Client: The target is the small subunit of an archaeal phosphomevalonate dehydratase. Its site combines greasy helical side chains with a polar loop and flanking charges. How does a small helical binder cover the grease while satisfying the polar groups?
The target sequence is: MSKVKIKARTIVEGQVEGKALISKDPISFYGGVDPETGIVREKGHSLEGVSIANKILIFPYGKGSTVGSYVILALAKNNVAPKAIINLESEPIIIIGCILTGIPLVDRPEKNIFDIVKDDDNVKVIARKDSAYILVSRDKFREKL
The starting binder is: DEDEDEEDEEEDEDEIIEEFEGDPELPEEVKELLKELLKIVDTGDKRQYRRAYRALIALIREGKKKGEFNEPFIKALKKVAEKIKKKIEQ

This is the structural model for those sequences.
């Protein structure tokens, strides 16, 4: 399968493309992500030690301190923010952070994104005023079939 | 009635920022977040205003429930929310 299209809801508009970074664990931005490097610091988190910088970051929802929006702002100022965020349901922490930084944000994907997307898949996010699309490309079978 | 709503009616962004900057109970990262939130009113996009307003009100409620925001921060967030609300209403 070369491409999958998933409809979603737009929170912050934009169109970007990049490599997927996916976690079934919620992310705590305040205390759980280094604002200077984008590296996930939370011990035991599935992304521990991995930078979220320049990824299409996919996780179910935010957790932790309600000032996590400040960390998203710092990530953008340090040029280590994700290219876009995809949530199951975005929370105020994530929404405000993405509004302030212009990071495209979509949520409520209409298909089970965790069953479809793997790390390093190419993902294009098209977030328009009325709806959003998540285009997932994986070229694992490059051979002639 | 001479209630104390004058600051809501006449406070501009610079007055709100000055109040934050002078408050020792607000962490610097919080002060930075508040200043960036005030810039939302410059975007001109009413759909974005509505989303920001709703998210901000929800953030205030969560922060109060979790005990994460002191009263000066809650007051400051409410002032920012009122600025955005006025832009929604024109």
């Amino acid at each position: 399968m070369s491409k999958v299209k998933i409809k979603a809801r737009t929170i912050v508009e934009g169109q970007v493309e990049g490599k997927a970074l996916i976690s079934k664990d919620p992310i705590s931005f305040y205390g759980g992500v280094d604002p200077e490097t984008g590296i996930v610091r939370e011990k035991g988190h599935s992304l521990e030690g991995v930078s979220i910088a320049n990824k299409i970051l996919i996780f179910p929802y935010g957790k932790g301190s309600t000032v996590g929006s400040y960390v998203i702002l710092a990530l953008a100022k340090n040029n280590v923010a994700p290219k876009a965020i995809i949530n199951l349901e975005s929370e105020p922490i994530i929404i405000i952070g993405c509004i302030l930084t212009g990071i495209p944000l979509v949520d409520r994907p209409e298909k089970n994104i965790f069953d479809i997307v793997k790390d390093d898949d190419n993902v294009k996010v098209i977030a328009r005023k009325d709806s959003a699309y998540i285009l997932v490309s994986r070229d694992k079978f490059r051979e002639k079939l | 009635d001479e209630d104390e709503d004058e600051e809501d009616e006449e406070e501009d962004e610079d007055e709100i920022i000055e109040e934050f900057e002078g408050d020792p109970e607000l962490p610097e990262e919080v002060k930075e977040l508040l200043k960036e939130l005030l810039k939302i009113v410059d975007t001109g996009d009413k759909r974005q205003y509505r989303r920001a307003y709703r998210a901000l009100i929800a953030l205030i409620r969560e922060g109060k429930k979790k005990g994460e925001f002191n009263e000066p921060f809650i007051k400051a967030l409410k002032k920012v929310a009122e600025k955005i609300k006025k832009k929604i209403e024109q």

Consultant: We can weigh that swap by swap. Every structure and every effect on binding here is a computer prediction, with nothing measured.

Client: The first round makes R51I and F69Y. Binder Arg51, in helix 3, hydrogen-bonds to the backbone of target Thr10 and Ile11, while loop residue Phe69 rests on target Thr66. Could these tighten the hold?

Consultant: Yes, a tighter hold is predicted, and this becomes the current lead. Ile51 gives up the hydrogen bonds but still meets target Ile11, perhaps a suitably greasy partner. Tyr69 has no steady contact, so the contacts leave the gain largely unexplained.

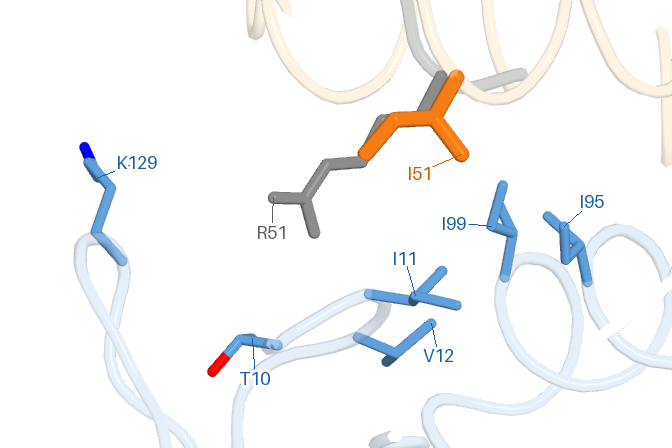
R51I beside target Thr10, Ile11 and Ile95, with the old side chain gray, the new orange and target residues blue. Dashes in these pictures mark polar contacts in a single prediction; the text counts only contacts that most of the models share.

Client: Next are D5E, away from the interface, and L33F in helix 2, where leucine lies against target Ser69 and Tyr70. Is binding more or less avid?

Consultant: More avid, the model suggests, so both swaps carry forward. Phe33 keeps those neighbors and reaches target Ile96 and Leu100, while binder Tyr69 gains a hydrogen bond to target Thr66. Glu5 touches nothing steadily, so the ring's wider hydrophobic coverage is the likelier cause.

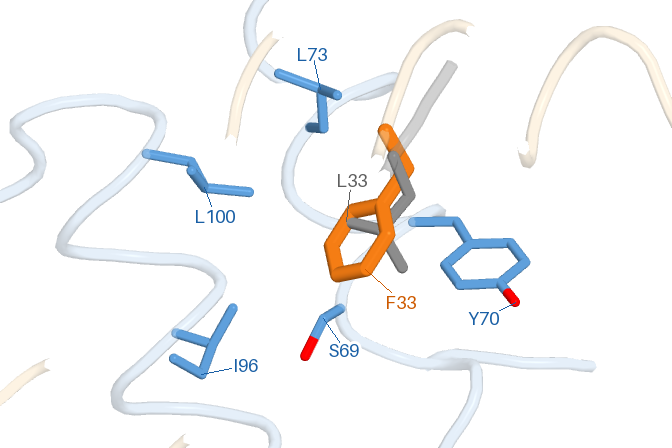
L33F among target Ser69, Tyr70, Ile96 and Leu100.

Client: F33V replaces that ring, and E68T replaces a binder loop glutamate that touches target Ser65 and hydrogen-bonds to Thr66. Do they compromise binding?

Consultant: Yes, severely in the prediction, and the current lead stays. Val33 falls short of target Ile96 and Leu100, Thr68 has no steady partner, and binder Lys66 and Tyr69 lose backbone hydrogen bonds. Either swap could be responsible.

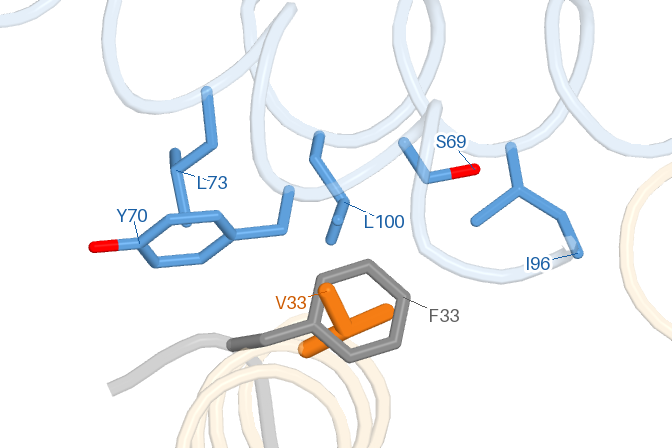
F33V with target Ser69, Tyr70, Ile96 and Leu100.

Client: E68H and Y69R replace two binder residues that both hydrogen-bond to target Thr66. Is binding better, or not?

Consultant: Not. It is predicted to be far worse. Neither newcomer finds a steady contact, and binder Lys66 releases target Gly64. The target's backbone and hydroxyl groups probably need precisely placed partners, which polarity alone cannot supply.

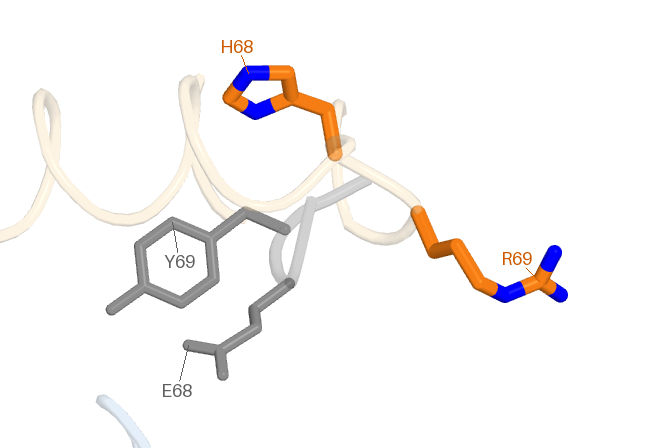
E68H and Y69R, with the old binder laid onto the new pose.

Client: Now A55P, A58R, K66Q and F73M. Both helix 3 alanines touch target Pro92, with Ala55 also meeting Ile95 and Ile96. Binder Lys66 bonds to the backbone of target Gly64, and helix 4's Phe73 leans on target Tyr70. Better, worse or tie?

Consultant: Worse, as computed. Arg58 still meets target Pro92, but Pro55 loses it, and Gln66 and Met73 only graze the target. Proline lacks the backbone hydrogen a helix needs and may distort helix 3, though the four swaps cannot be separated.

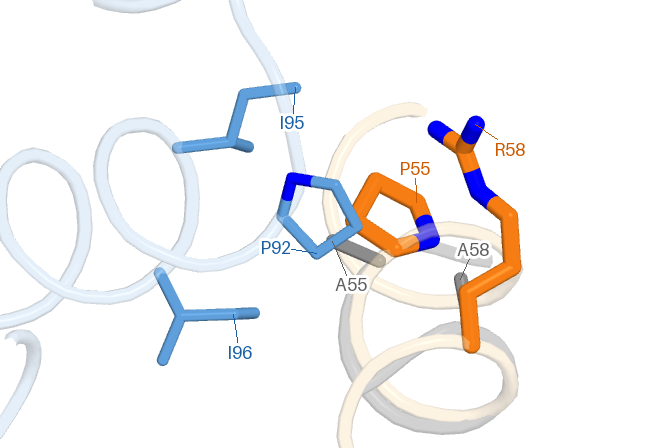
A55P and A58R facing target Pro92, Ile95 and Ile96.

Client: What about V30A, I40V, D42E and E68D? In helix 2, Val30 touches target Tyr70, Ile40 covers target Ile99 and Leu100, and Asp42 has no partner. Glu68 holds target Ser65 and Thr66. Do they strengthen or weaken binding?

Consultant: They are predicted to strengthen it, and all four join the current lead. Asp68 keeps the bonds to target Thr66 and adds one to Ser65. Ala30 retains its contact, Val40 makes only light contact, and Glu42 stays free. The shorter acid may fit the loop's hydroxyls better, although nothing isolates its effect.

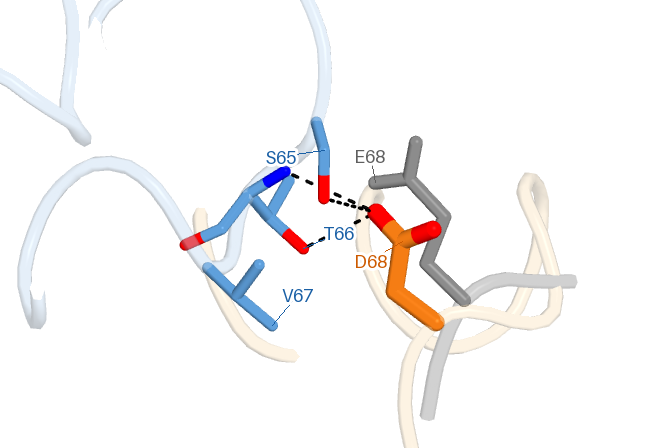
E68D beside target Ser65, Thr66 and Val67.

Client: E32V replaces the binder's salt bridge partner for target Lys77, and F33H changes the ring spanning target Ser69, Tyr70, Ile96 and Leu100. Could that give a tighter hold?

Consultant: No, the modelled hold is much looser. Val32 merely brushes target Leu73. His33 hydrogen-bonds to target Ser69 and keeps Tyr70 and Leu100, but misses Ile96. One new bond probably cannot repay a lost charge pair and a more polar ring on a greasy patch.

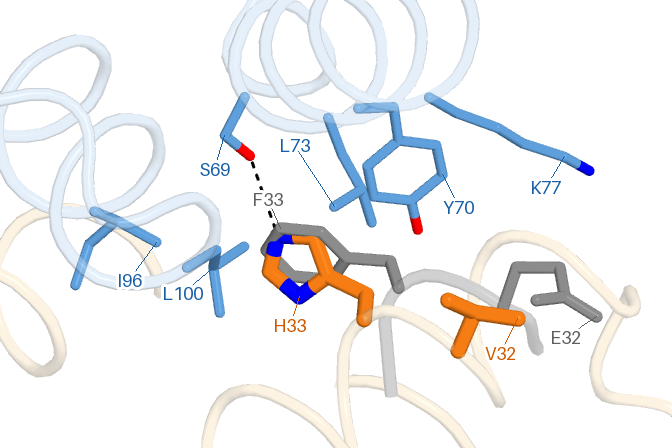
F33H and E32V near target Ser69, Tyr70, Lys77 and Ile96.

Client: Take E29I, L37R, A58M and E62D. Binder Glu29 touches target Tyr70, Leu37 meets Leu100, Ala58 meets Pro92, and Glu62 skims Thr66. More avid or less?

Consultant: Far less, by the prediction. The model cannot place this binder reliably, so there are no contacts to interpret. Putting charged Arg37 beside target Leu100 is chemically suspect, but that is only inference.

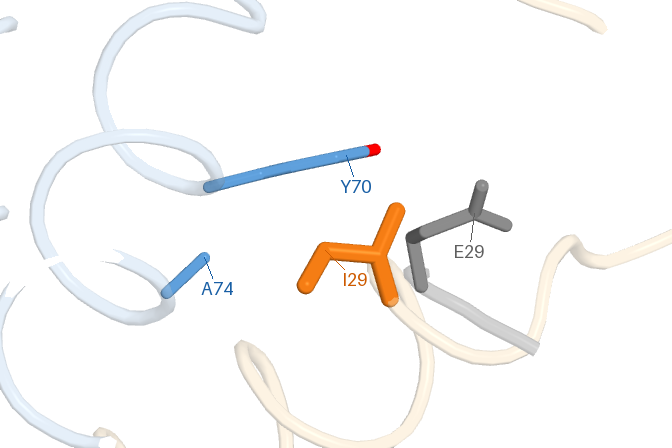
E29I near target Tyr70 and Ala74, with the variant laid onto the earlier design's pose.

Client: E29P changes that same neighbor of target Tyr70, and Q48E changes a helix 3 glutamine lying on target Ile99. Is binding compromised?

Consultant: No, it is expected to roughly match the current lead, which stays. Pro29 still touches target Tyr70, Glu48 eases away from Ile99, and binder Asp45 gains a salt bridge to target Lys129. Helices often tolerate proline near their start, which may apply here.

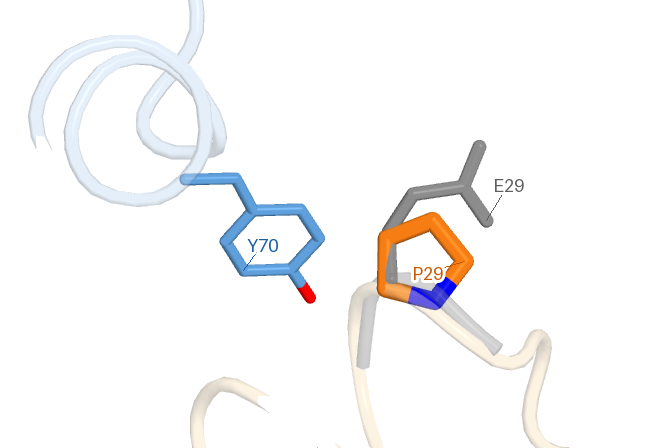
E29P against target Tyr70.

Client: E36A shortens a binder glutamate lying across target Leu73 and Leu100, and I74V alters a helix 4 residue with no steady target contact. Better, or not?

Consultant: Not better; predicted binding is about unchanged, so neither is kept. Ala36 still touches both target leucines and Val74 remains uninvolved. Position 36 seems to contribute through the carbons near its backbone, with no need for charge.

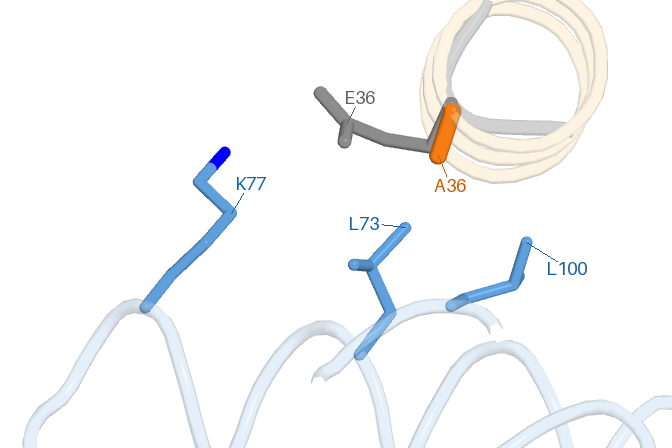
E36A with target Leu73, Lys77 and Leu100.

Client: E32K reverses the charge facing target Lys77. L59F enlarges a helix 3 leucine nestled among target Thr66, Pro92, Ile93 and Ile96. Better, worse or tie?

Consultant: Much worse, as modelled. Lys32 has no steady partner, and Phe59 keeps only target Thr66 and Ile96. Binder Tyr69 also loses a backbone hydrogen bond. Charge repulsion and a ring too bulky for the hollow are both plausible causes.

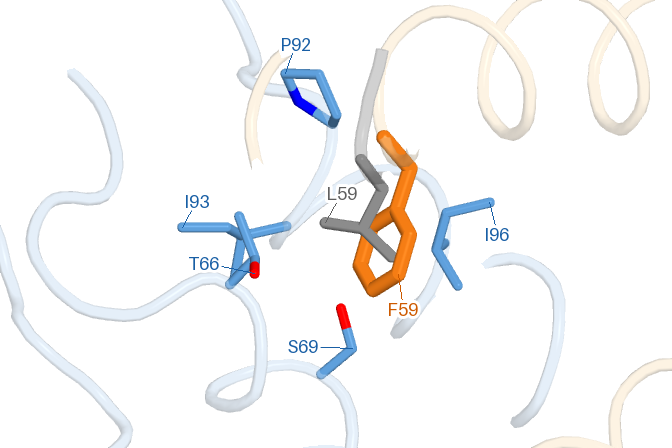
L59F among target Thr66, Pro92, Ile93 and Ile96.

Client: Consider L37I, V40L, E62N and D68Y. Binder Leu37 touches target Leu100, Val40 grazes Ile99 and Leu100, Glu62 skims Thr66, and Asp68 bonds to Ser65 and Thr66. Stronger or weaker?

Consultant: Predicted to be far weaker. Ile37 keeps target Leu100, Leu40 meets Ile99, and Asn62 loses touch. Tyr68 lies against target Gly64 without aspartate's hydrogen bonds, while binder Glu32 and Lys66 lose their polar links. Disruption at the loop probably matters most.

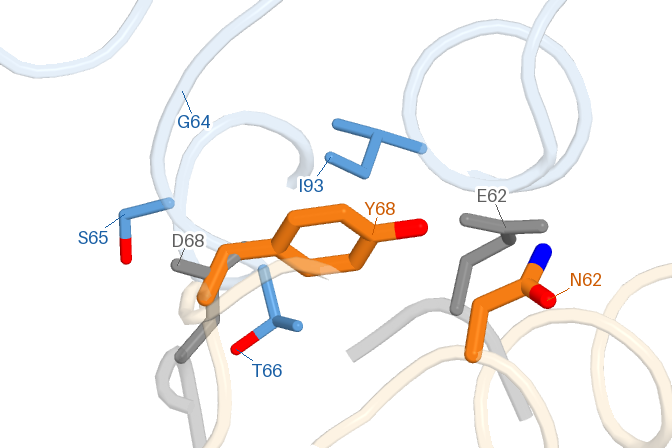
D68Y and E62N near target Gly64, Ser65 and Thr66, with the old binder laid onto the new pose.

Client: Then E29D, E36N, R47A and L56Y. Binder Glu29 meets target Tyr70, and Glu36 both leucines. In helix 3, Arg47 bonds to the backbone of target Thr10 and Lys129, while Leu56 brushes Ile96. A tighter hold?

Consultant: No, a much looser one is computed. Asp29 keeps its contact and Tyr56 settles on target Ile96, but Asn36 misses Leu100 and Ala47 reaches nothing. Binder Tyr69 also slips from target Thr66. Losing attachments at both ends of the site may explain it.

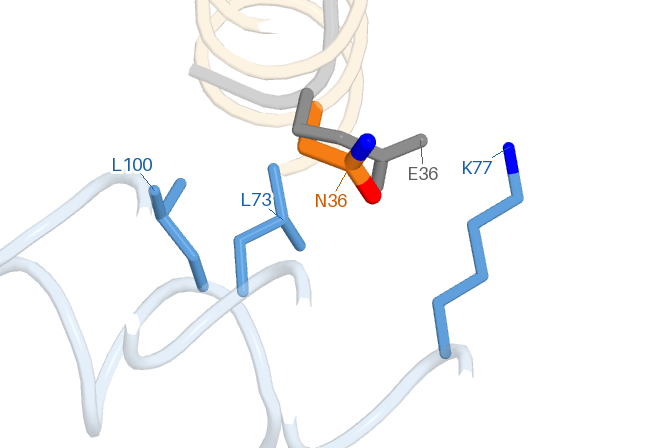
E36N beside target Leu73, Lys77 and Leu100.

Client: How about E29Q, F33L, I51E and F73Y? Binder Glu29, Phe33 and Phe73 all touch target Tyr70, with Phe33 extending to Ile96 and Leu100. Ile51 lightly meets target Ile11, Ile95 and Ile99. More or less avid?

Consultant: Much less avid, the prediction says. Gln29 adds target Val67 and Tyr73 bonds to target Thr66, but Leu33 loses Ile96 and Leu100. Glu51 only grazes target Ile99, and binder Arg47 loses its backbone bonds. Reduced coverage and an acid among isoleucines likely outweigh the additions.

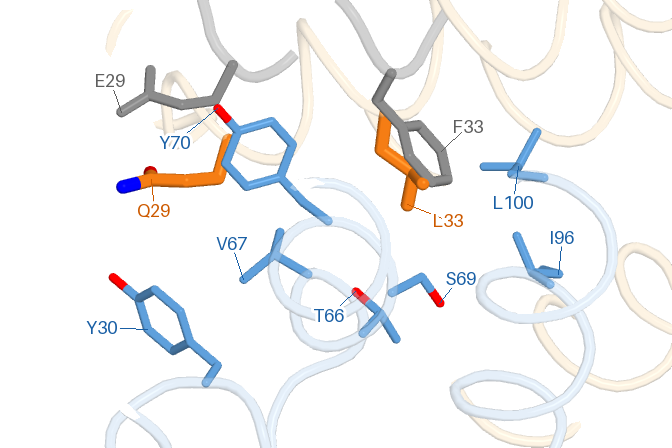
F33L and E29Q near target Val67, Tyr70, Ile96 and Leu100.

Client: E36Q, V40I, R47E and A52G come together. Binder Glu36 lies on the target leucines, Arg47 holds the target backbone, and Val40 and Ala52 both skim target Ile99. Do they compromise binding?

Consultant: Yes, the model has it weaker. Gln36 keeps both leucines, Ile40 sits more firmly on target Ile99 and Leu100, and Gly52 stays in light contact. Glu47 loses the backbone bonds, probably because a carboxylate cannot donate them as arginine does. Glycine may also loosen the helix.

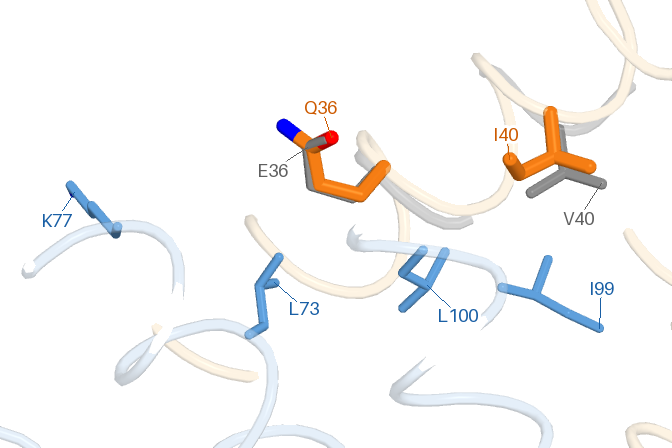
E36Q and V40I facing target Leu73, Ile99 and Leu100.

Client: Y69L replaces the binder tyrosine that bonds to target Thr66 and touches Val67. F73E replaces the ring against target Tyr70. Is binding better?

Consultant: Not better, but about level in the prediction, so the current lead stands. Leu69 makes only glancing contacts, Glu73 hydrogen-bonds to target Tyr70, and binder Asp45 pairs with target Lys129. Those gains may offset the losses; either way, neither ring appears indispensable.

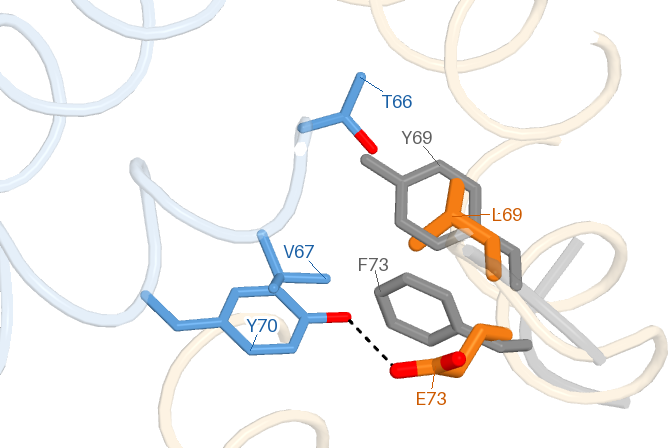
Y69L and F73E near target Thr66, Val67 and Tyr70.

Client: Q48L changes the binder glutamine on target Ile99, and K86E reverses a helix 4 charge with no steady target contact. Better, worse or tie?

Consultant: A predicted tie, and neither is kept. Leu48 touches target Ile99 just as glutamine does, and Glu86 stays clear. Extra grease seems to add little here.

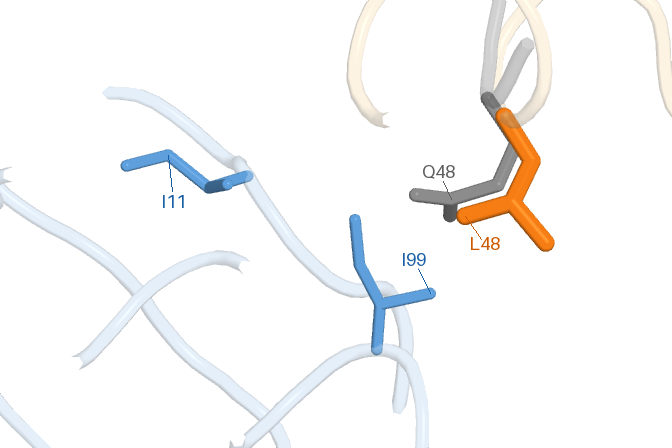
Q48L with target Ile11 and Ile99.

Client: Now E36D, V40L, E62K and Y69K. Binder Glu36 spans target Leu73 and Leu100, Val40 grazes Ile99 and Leu100, Glu62 skims Thr66, and Tyr69 bonds to Thr66. Strengthened or weakened?

Consultant: Greatly weakened, by the prediction. Asp36 keeps only target Leu73, Leu40 only Ile99, and Lys69 nothing steady. Lys62 bonds to the backbone of target Gly64, but binder Lys66 loses that bond and Asp68 loses its bond to target Ser65. The loop network probably suffers, though no single swap can be blamed.

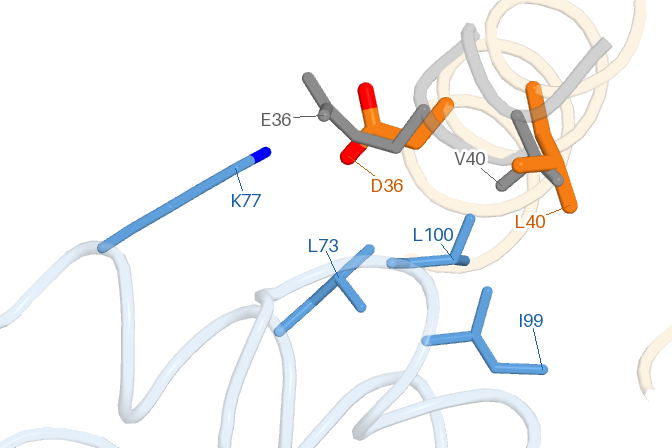
E36D and V40L beside target Leu73, Ile99 and Leu100.

Client: Which design comes out best overall?

Consultant: The one from round six, carrying D5E, V30A, L33F, I40V, D42E, R51I, E68D and F69Y. It is predicted to bind far better than the start, with a confidently modelled interface.
Its sequence is: DEDEEEEDEEEDEDEIIEEFEGDPELPEEAKEFLKELLKVVETGDKRQYRIAYRALIALIREGKKKGDYNEPFIKALKKVAEKIKKKIEQ

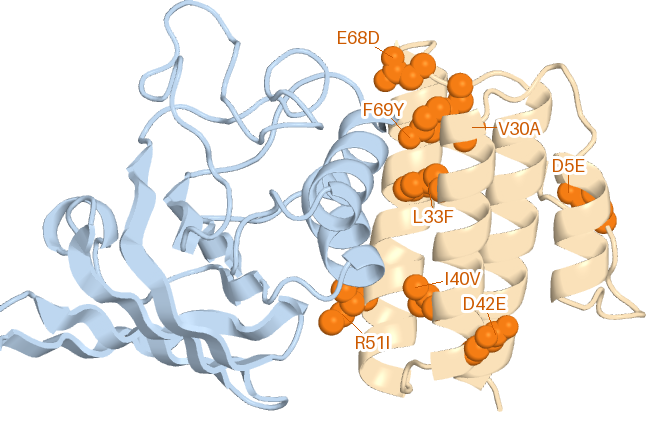
The whole final complex, with the target pale blue, the binder pale orange and side chains that differ from the start as orange spheres.

Client: So what does this target want?

Consultant: The predictions favor a hydrophobic center with polar anchors around it. On the binder, that means phenylalanine at 33 reaching target Ile96 and Leu100, leucines at 37 and 59, and small residues at 55 and 58 by target Pro92. The favored anchors are a short acid at 68 for target Ser65 and Thr66, Lys66 for target Gly64, Glu32 for target Lys77, and Arg47 for the backbone of target Thr10 and Lys129. Binder positions 29, 36, 48, 69 and 73 tolerate some change.

Since swaps come in groups, the cautions are inferences. The predictions disfavor smaller or polar side chains at binder position 33, bulk at 59, losing the acid at 32 or 68 or the arginine at 47, positive charge at 69, and charged groups facing the greasy patch from 37 or 51.